# Antibody Fv variants against a Pseudomonas antirepressor protein

The target is an antirepressor protein C-terminal domain-containing protein from Pseudomonas.

Target sequence (residues cited without a prefix): MNRTVKEAAQVLGIAESKLRDHLRSIKALNRDGTLAARHIGGGKLFMDSRVTTPERLGIRKHYAVLKVTEAGIDWLAKQLGIEIKEIPQKDSAA

Starting Fv (heavy chain H: and light chain L:, each numbered sequentially): VH: QVQLVQSGAEVKKPGASVKVSCKAFGYTLTISYVHWVRQAPGQGLEWVGWINMAMGNTNYAQKFQGRVTMTRDTSISTAYMELSRLRSDDTAVYYCARYNWALGAFDIWGQGTMVTVSS VL: DIQMTQSPSSVSASVGDRVTIACRASESISNDLNWYQQRPGKAPQLLIYAASNLHSGVPSRFSGSGSGTDFTLTINSLQPEDFATYYCQQHKDMRATFGGGTKLEIK

Co-folded model of the target and the binder:
Amino acid sequence: MNRTVKEAAQVLGIAESKLRDHLRSIKALNRDGTLAARHIGGGKLFMDSRVTTPERLGIRKHYAVLKVTEAGIDWLAKQLGIEIKEIPQKDSAA
Amino acid sequence: QVQLVQSGAEVKKPGASVKVSCKAFGYTLTISYVHWVRQAPGQGLEWVGWINMAMGNTNYAQKFQGRVTMTRDTSISTAYMELSRLRSDDTAVYYCARYNWALGAFDIWGQGTMVTVSS
Amino acid sequence: DIQMTQSPSSVSASVGDRVTIACRASESISNDLNWYQQRPGKAPQLLIYAASNLHSGVPSRFSGSGSGTDFTLTINSLQPEDFATYYCQQHKDMRATFGGGTKLEIK
């Protein structure tokens, strides 16, 4: 459903580093690796906010993970010229 | 199978511009990035840049920044490279090539377009 | 930009010989290194990708090795069709850089 960059790269059949190169080349990422919202259509990429509490510190840390939607996978596949042979939707349809 | 077919040879004077075309045949959805590589007579291969056929965005080698413009027409599956303010040292064969993401390599090349710049 | 140094610039050899061509990157490129063969008057053709993988249809007499900065193309038992120019190419960060080429000539 929604995937990390690593999971998206696996679906697309390319290395994660190559997918990140592509995302930078289309200016989807800021220099700090966060999502640039400028010219990226809604519903394809998003920053998924997370909160964690490191066991030793007990302090809440906020961070964000770049995620790729199902529409985002199709959008990236078209941009890369890739045909997706496998639909990775395990345990989510039932 | 995908093929890349380029426009014919060009002879230009210094200061002019040239526009080379590269048409994809076969499954055009498998061609997303088209790279341009040139080769001066008796010399090695030199990367010029790329265009993303789906998005139209580009990336150029620094040497060509400001003189090269890459465009495309998706309705006819064709990429273009235009080089302006030509000099005699721009005389070269200009190739287009497909970057295959599964391989990380240029697996399909056009036949090349000779561009001669002379007075 | 990553510079690629290729040596030798030319080699004279006979059919049946073994030839080794070297390519060195100015910084580590992991295994993001390809080899191309170019016959006179023809476009380059992919031989080896990811340092050591033979492209479809490439004879097993071709092999590639190396990682990081130092890479080698080896051609065992040269055939008449192998007399061509060979180029290494890096593709880190979607910006390509080619070696200067090695012209393999028949002697």

Every structure and outcome here reflects a computational prediction, not a laboratory measurement.

## Heavy-chain loops H2 and H3

After the substitution of H:alanine 54 to glutamine, the binder is predicted to hold the target more tightly than the starting design does. H:Ala54 rests against Gln79 alone, while the longer glutamine also reaches Lys78. Covering more of this polar helix surface probably explains the gain, and the variant becomes the running best.

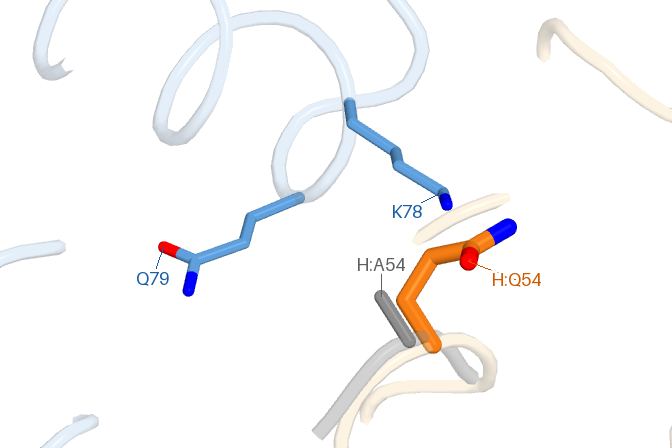
H:alanine 54 to glutamine beside Lys78 and Gln79, with the old side chain gray, the new one orange and target residues blue. Each close-up shows one of several predicted models, with close polar atoms joined by dashes; the discussion ignores those that don't recur across predictions.

According to the model, H:tryptophan 101 to phenylalanine likely has no effect on binding. Both rings sit against Ile14, Lys18, His22 and Leu80, which suggests that a smaller aromatic can do the same job in CDR-H3. Tryptophan stays.

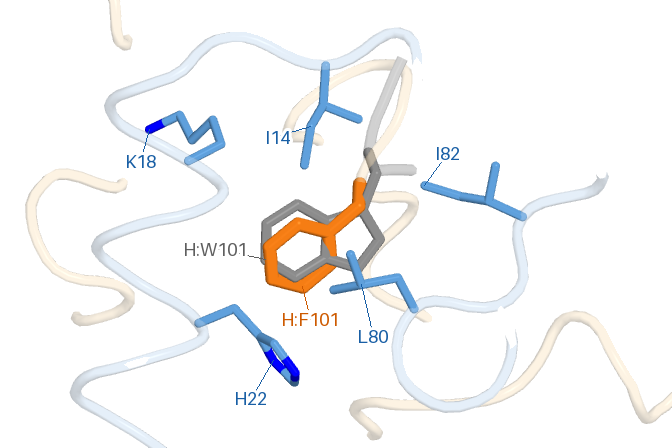
H:tryptophan 101 to phenylalanine among Ile14, Lys18, His22, Leu80 and Ile82.

## Loops H1 and L3

With two substitutions together, H:serine 32 to glycine and L:histidine 91 to asparagine, the predicted interface is far better than that of the running best. H:Ser32 presses against Leu80 and hydrogen bonds to its backbone, whereas glycine only grazes Gln79, Leu80 and Gly81. L:His91 lies against Lys18 and hydrogen bonds to it, while L:Asn91 bonds to that lysine through its own backbone.

Elsewhere, H:Leu29 meets Glu83, H:Asn57 meets Ile26, and the L:Lys92 backbone bonds to Lys18. A close approach of like charges between L:Asp93 and Asp21 also disappears. Both substitutions carry forward, although this variant alone cannot divide the credit.

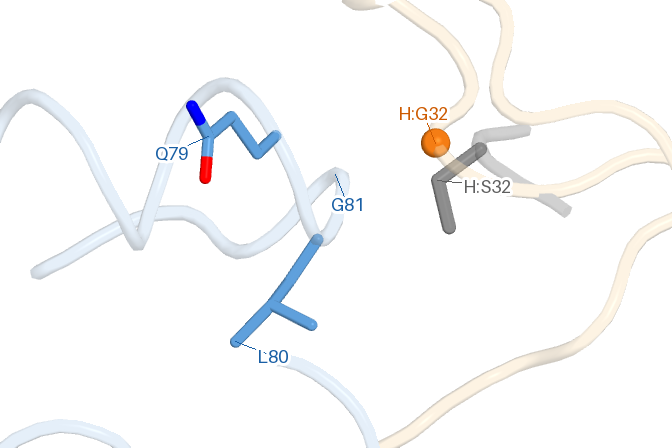
H:serine 32 to glycine beside Gln79, Leu80 and Gly81.

Modelled with the target, the H:isoleucine 31 to leucine variant seems no different as a binder. Either side chain only brushes Gly81, and the L:Lys92 backbone bond to Lys18 is lost at no evident cost. Isoleucine is retained.

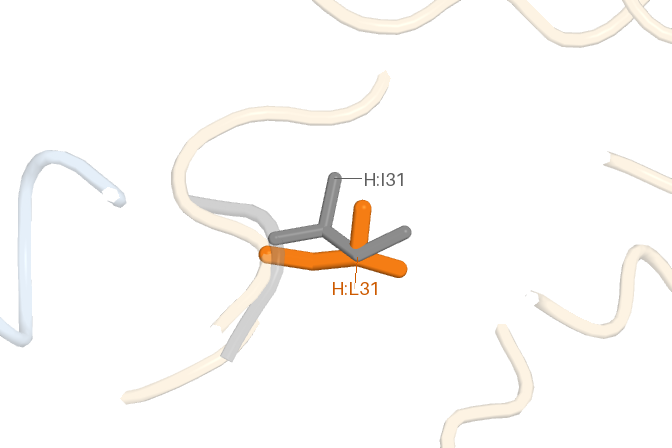
H:isoleucine 31 to leucine, with no target residue near enough to draw.

After H:threonine 30 to serine, the binder is expected to hold on about as tightly as the running best. Threonine makes glancing contact with Lys78 and Gly81, and serine hydrogen bonds to the Lys78 backbone. Such a bond may do little more than replace one to water. Threonine stays.

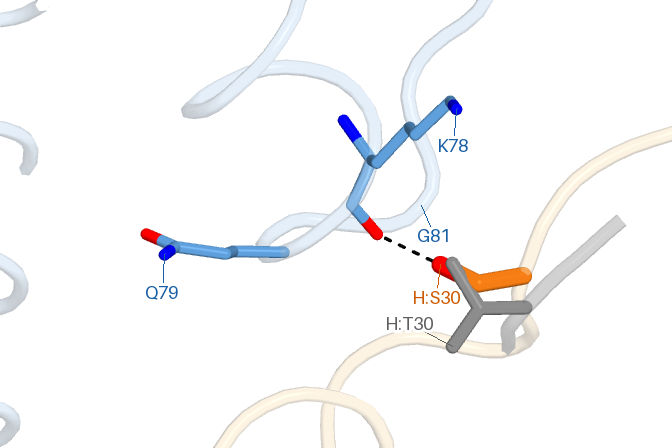
H:threonine 30 to serine near Lys78, Gln79 and Gly81.

## Around the target's Glu83 loop

The model indicates that H:alanine 102 to arginine likely enhances binding. Alanine, in CDR-H3, scarcely reaches Gly13 and Ile14. Arginine lies against Ile82 and hydrogen bonds to the backbones of Leu12 and Glu83. Its length and multiple donors appear to let it bridge two stretches of the target, and it joins the running best.

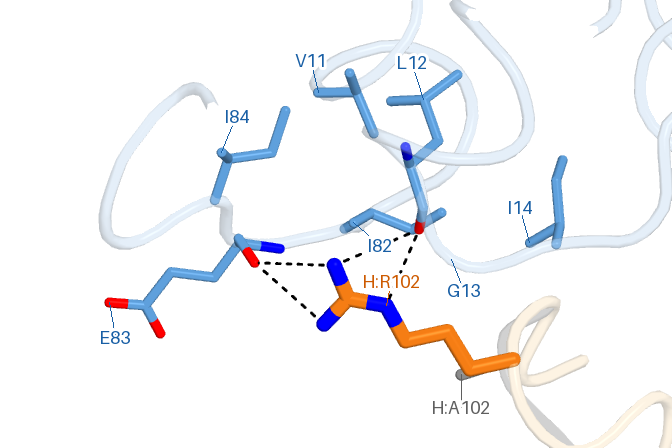
H:alanine 102 to arginine, with Val11 through Ile14 and Ile82 through Ile84.

The computed interface for H:leucine 29 to isoleucine is likely on a par with that of the running best. By now this CDR-H1 leucine has no consistent target contact, and isoleucine only skims Glu83, so little seems to be at stake. Leucine remains.

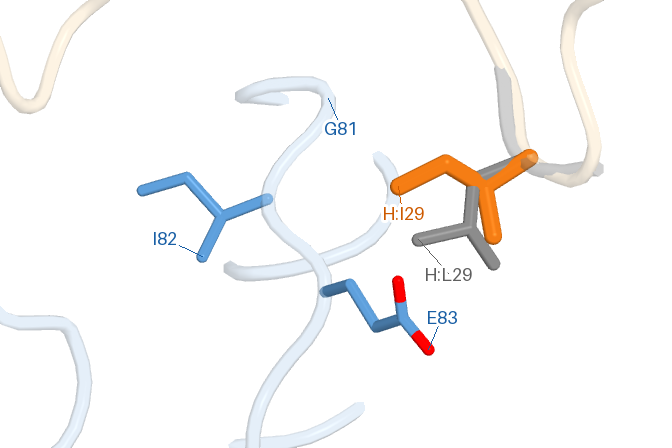
H:leucine 29 to isoleucine near Gly81, Ile82 and Glu83.

## The His22 and Gln79 helices

In the modelled complex, the H:tyrosine 33 to arginine variant appears to be a weaker binder. The CDR-H1 tyrosine leans on His22 and hydrogen bonds to both His22 and Ser25. Arginine settles on no partner, suggesting that a flexible, charged chain cannot stand in for the ring and its hydroxyl. Tyrosine stays.

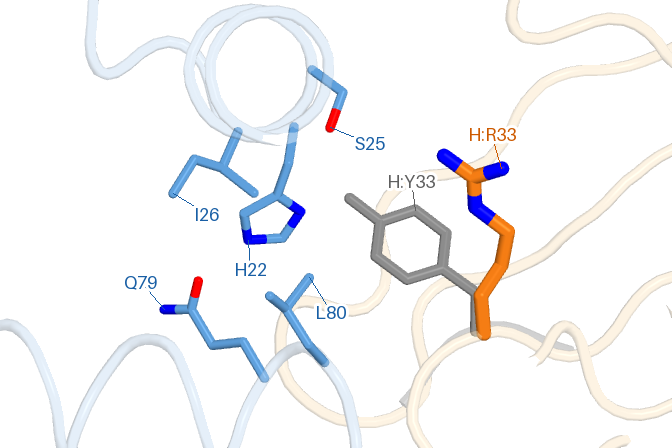
H:tyrosine 33 to arginine among His22, Ser25, Ile26, Gln79 and Leu80.

After H:glycine 32 to serine, the binder is predicted to hold on far more loosely than the running best. In place of glycine's light touch, serine contacts Leu80 and bonds to the backbones of Gln79 and Leu80. Meanwhile H:Thr30 loses a bond to the Lys78 backbone that it makes in the running best.

This reversal isolates position 32 and supports a role for glycine in the earlier paired gain. Despite the added bonds, serine may crowd the helix end or restrict the shape of CDR-H1. Glycine is kept.

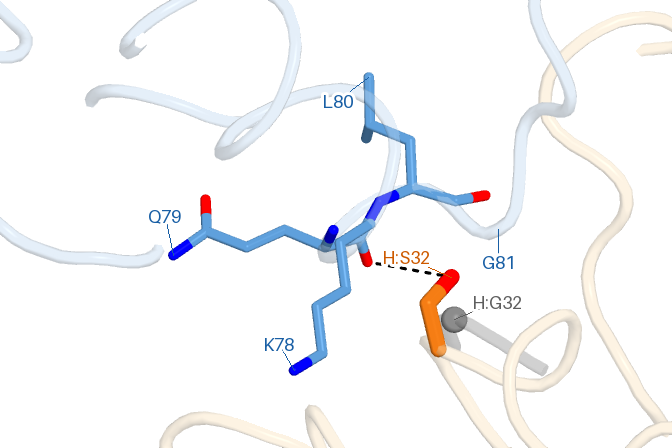
H:glycine 32 to serine beside Lys78, Gln79, Leu80 and Gly81.

Going by the model, H:tyrosine 33 to tryptophan likely diminishes binding greatly. The variant cannot be placed reliably on the target, so there are no new contacts to compare. The larger ring may not fit where tyrosine meets His22 and Ser25. The running best is unchanged.

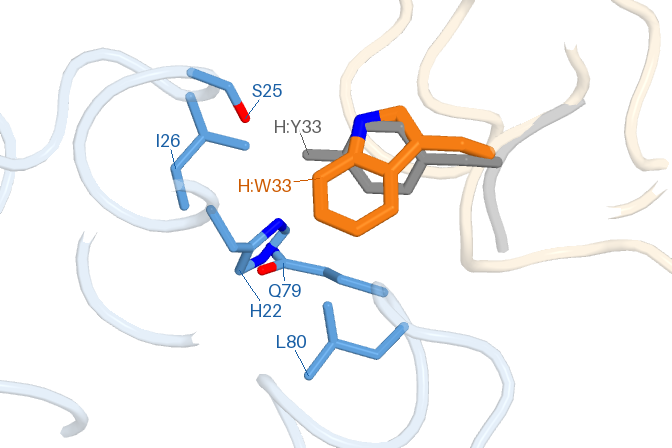
H:tyrosine 33 to tryptophan, laid onto the earlier design's pose, with His22, Ser25, Ile26, Gln79 and Leu80.

For H:glutamine 54 to leucine, the predicted interface is far worse than that of the running best. Glutamine here rests on Gln79, and leucine on both Lys78 and Gln79, so the contacts do not explain the drop. A bulky, purely hydrophobic group may be a poor match for these polar neighbours. Glutamine stays.

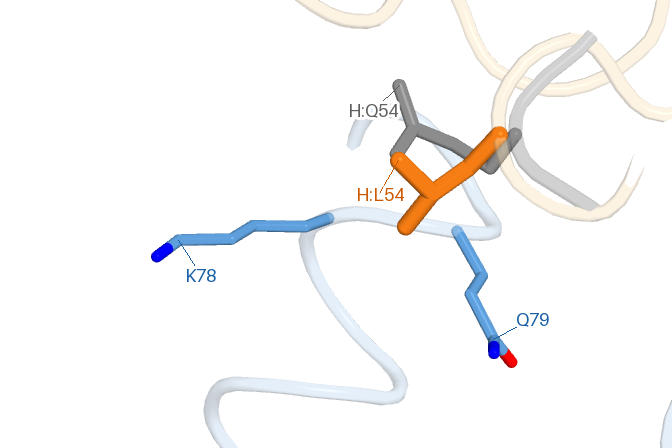
H:glutamine 54 to leucine beside Lys78 and Gln79.

## The edge of loop H1

The H:leucine 29 to lysine variant, modelled in complex, looks neither stronger nor weaker. Leucine has no lasting contact, and lysine merely grazes Glu83 without forming a salt bridge. An opposite charge nearby is apparently not enough, and leucine is retained.

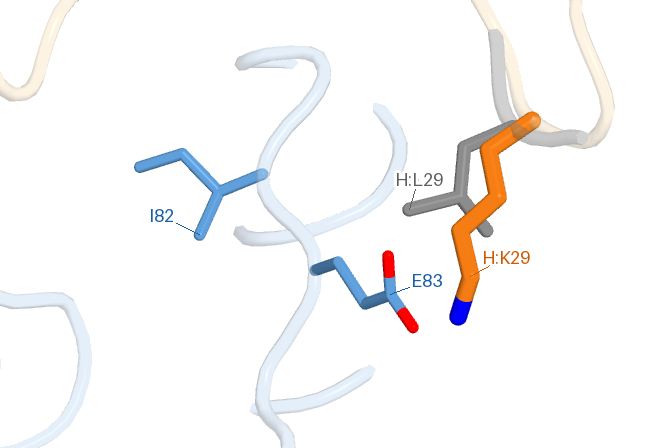
H:leucine 29 to lysine near Ile82 and Glu83.

## The helix face from Lys18 to Ser25

After L:methionine 94 to histidine, the binder's predicted grip is looser than that of the running best. Methionine, in CDR-L3, lies across Asp21 and Ser25, whereas histidine hydrogen bonds to Ser25. H:Tyr33 now touches Ser25 without its hydrogen bond, and H:Trp101 gains contact with Asp21. The new bond may simply displace an old one while sacrificing methionine's packing. Methionine stays.

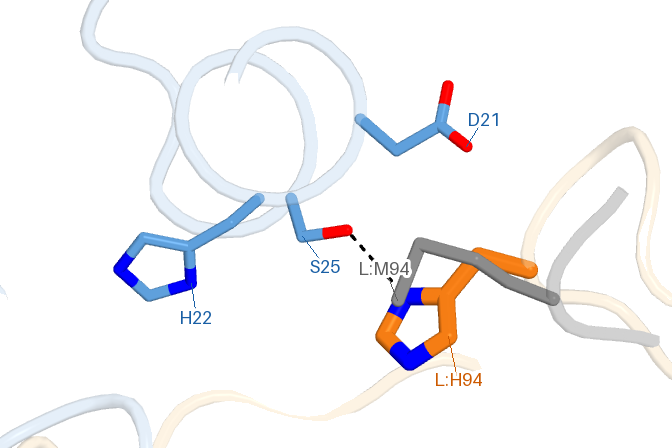
L:methionine 94 to histidine beside Asp21, His22 and Ser25.

The model suggests that H:asparagine 52 to isoleucine likely strengthens binding. Asparagine, in CDR-H2, makes only faint contact with His22, Ile26 and Gln79, while isoleucine settles against Ser25. H:Tyr33 loses its bond to Ser25 here too, but the closer nonpolar fit seems to outweigh that. The substitution carries forward.

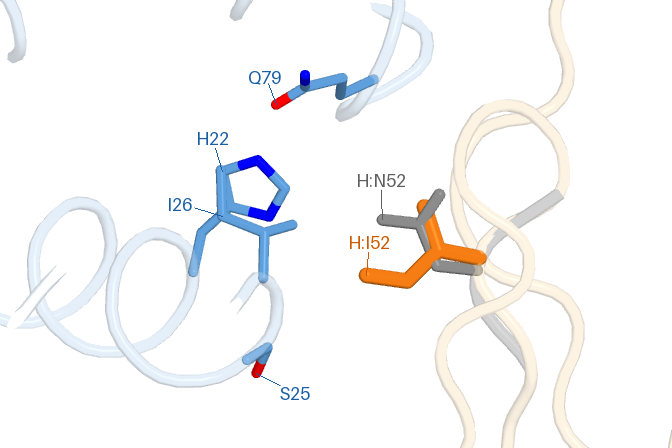
H:asparagine 52 to isoleucine among His22, Ser25, Ile26 and Gln79.

With H:tryptophan 101 to tyrosine, the computed interface is likely equal to that of the running best. Tyrosine keeps Ile14, Lys18 and Leu80, gives up His22 and Ile82, and adds a hydrogen bond to the Lys18 backbone. H:Tyr33 regains its Ser25 bond, and H:Met55 and H:Asn57 meet Ile26. These changes appear to cancel, so tryptophan remains.

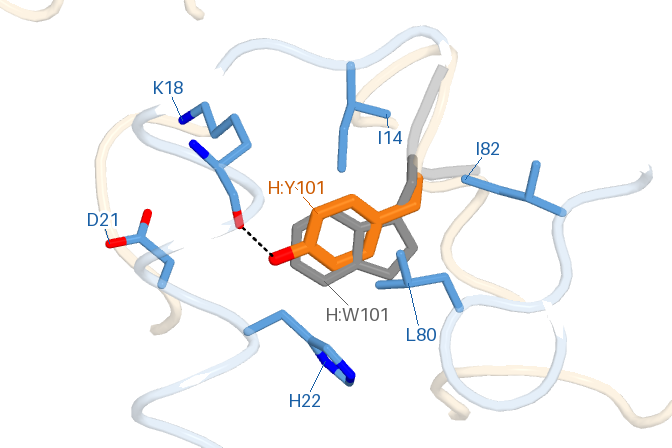
H:tryptophan 101 to tyrosine among Ile14, Lys18, Asp21, His22, Leu80 and Ile82.

## The whole interface

The best design carries H:Gly32, H:Ile52, H:Gln54, H:Arg102 and L:Asn91. It is predicted to bind far better than the start, and its interface is modelled with confidence.

Final Fv: VH: QVQLVQSGAEVKKPGASVKVSCKAFGYTLTIGYVHWVRQAPGQGLEWVGWIIMQMGNTNYAQKFQGRVTMTRDTSISTAYMELSRLRSDDTAVYYCARYNWRLGAFDIWGQGTMVTVSS VL: DIQMTQSPSSVSASVGDRVTIACRASESISNDLNWYQQRPGKAPQLLIYAASNLHSGVPSRFSGSGSGTDFTLTINSLQPEDFATYYCQQNKDMRATFGGGTKLEIK

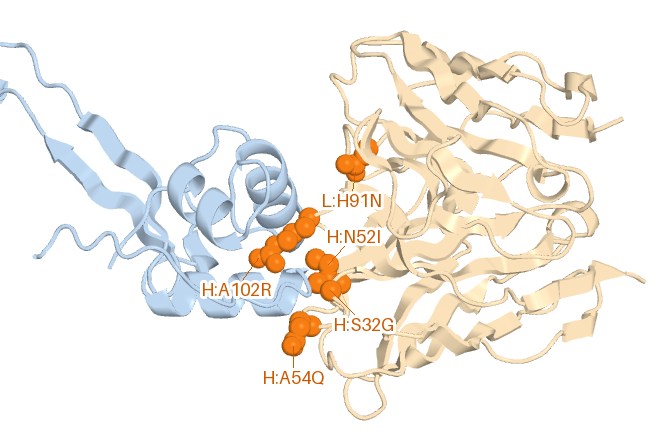
The final complex, with the target pale blue, the binder pale orange and side chains that differ from the start as orange spheres.

The predictions favor an aromatic ring at H:101 against Ile14, Lys18 and Leu80, where tryptophan, phenylalanine and tyrosine fare alike. They are stricter at H:33, preferring tyrosine against His22. They also favor glycine at H:32, isoleucine at H:52 against Ser25, a polar glutamine at H:54 on Gln79, and an arginine at H:102 that reaches the Leu12 and Glu83 backbones.

On the light chain, the favored design rests L:Met94 on Asp21 and holds Lys18 with a salt bridge from L:Asp32 and backbone bonds from L:Asn91 and L:Lys92, although no variant tests these last three individually.

The substitutions tried at H:29, H:30 and H:31 make little predicted difference. The predictions argue against serine at H:32, arginine or tryptophan at H:33, leucine at H:54 and histidine at L:94, even where the new side chain brings a hydrogen bond or an extra contact.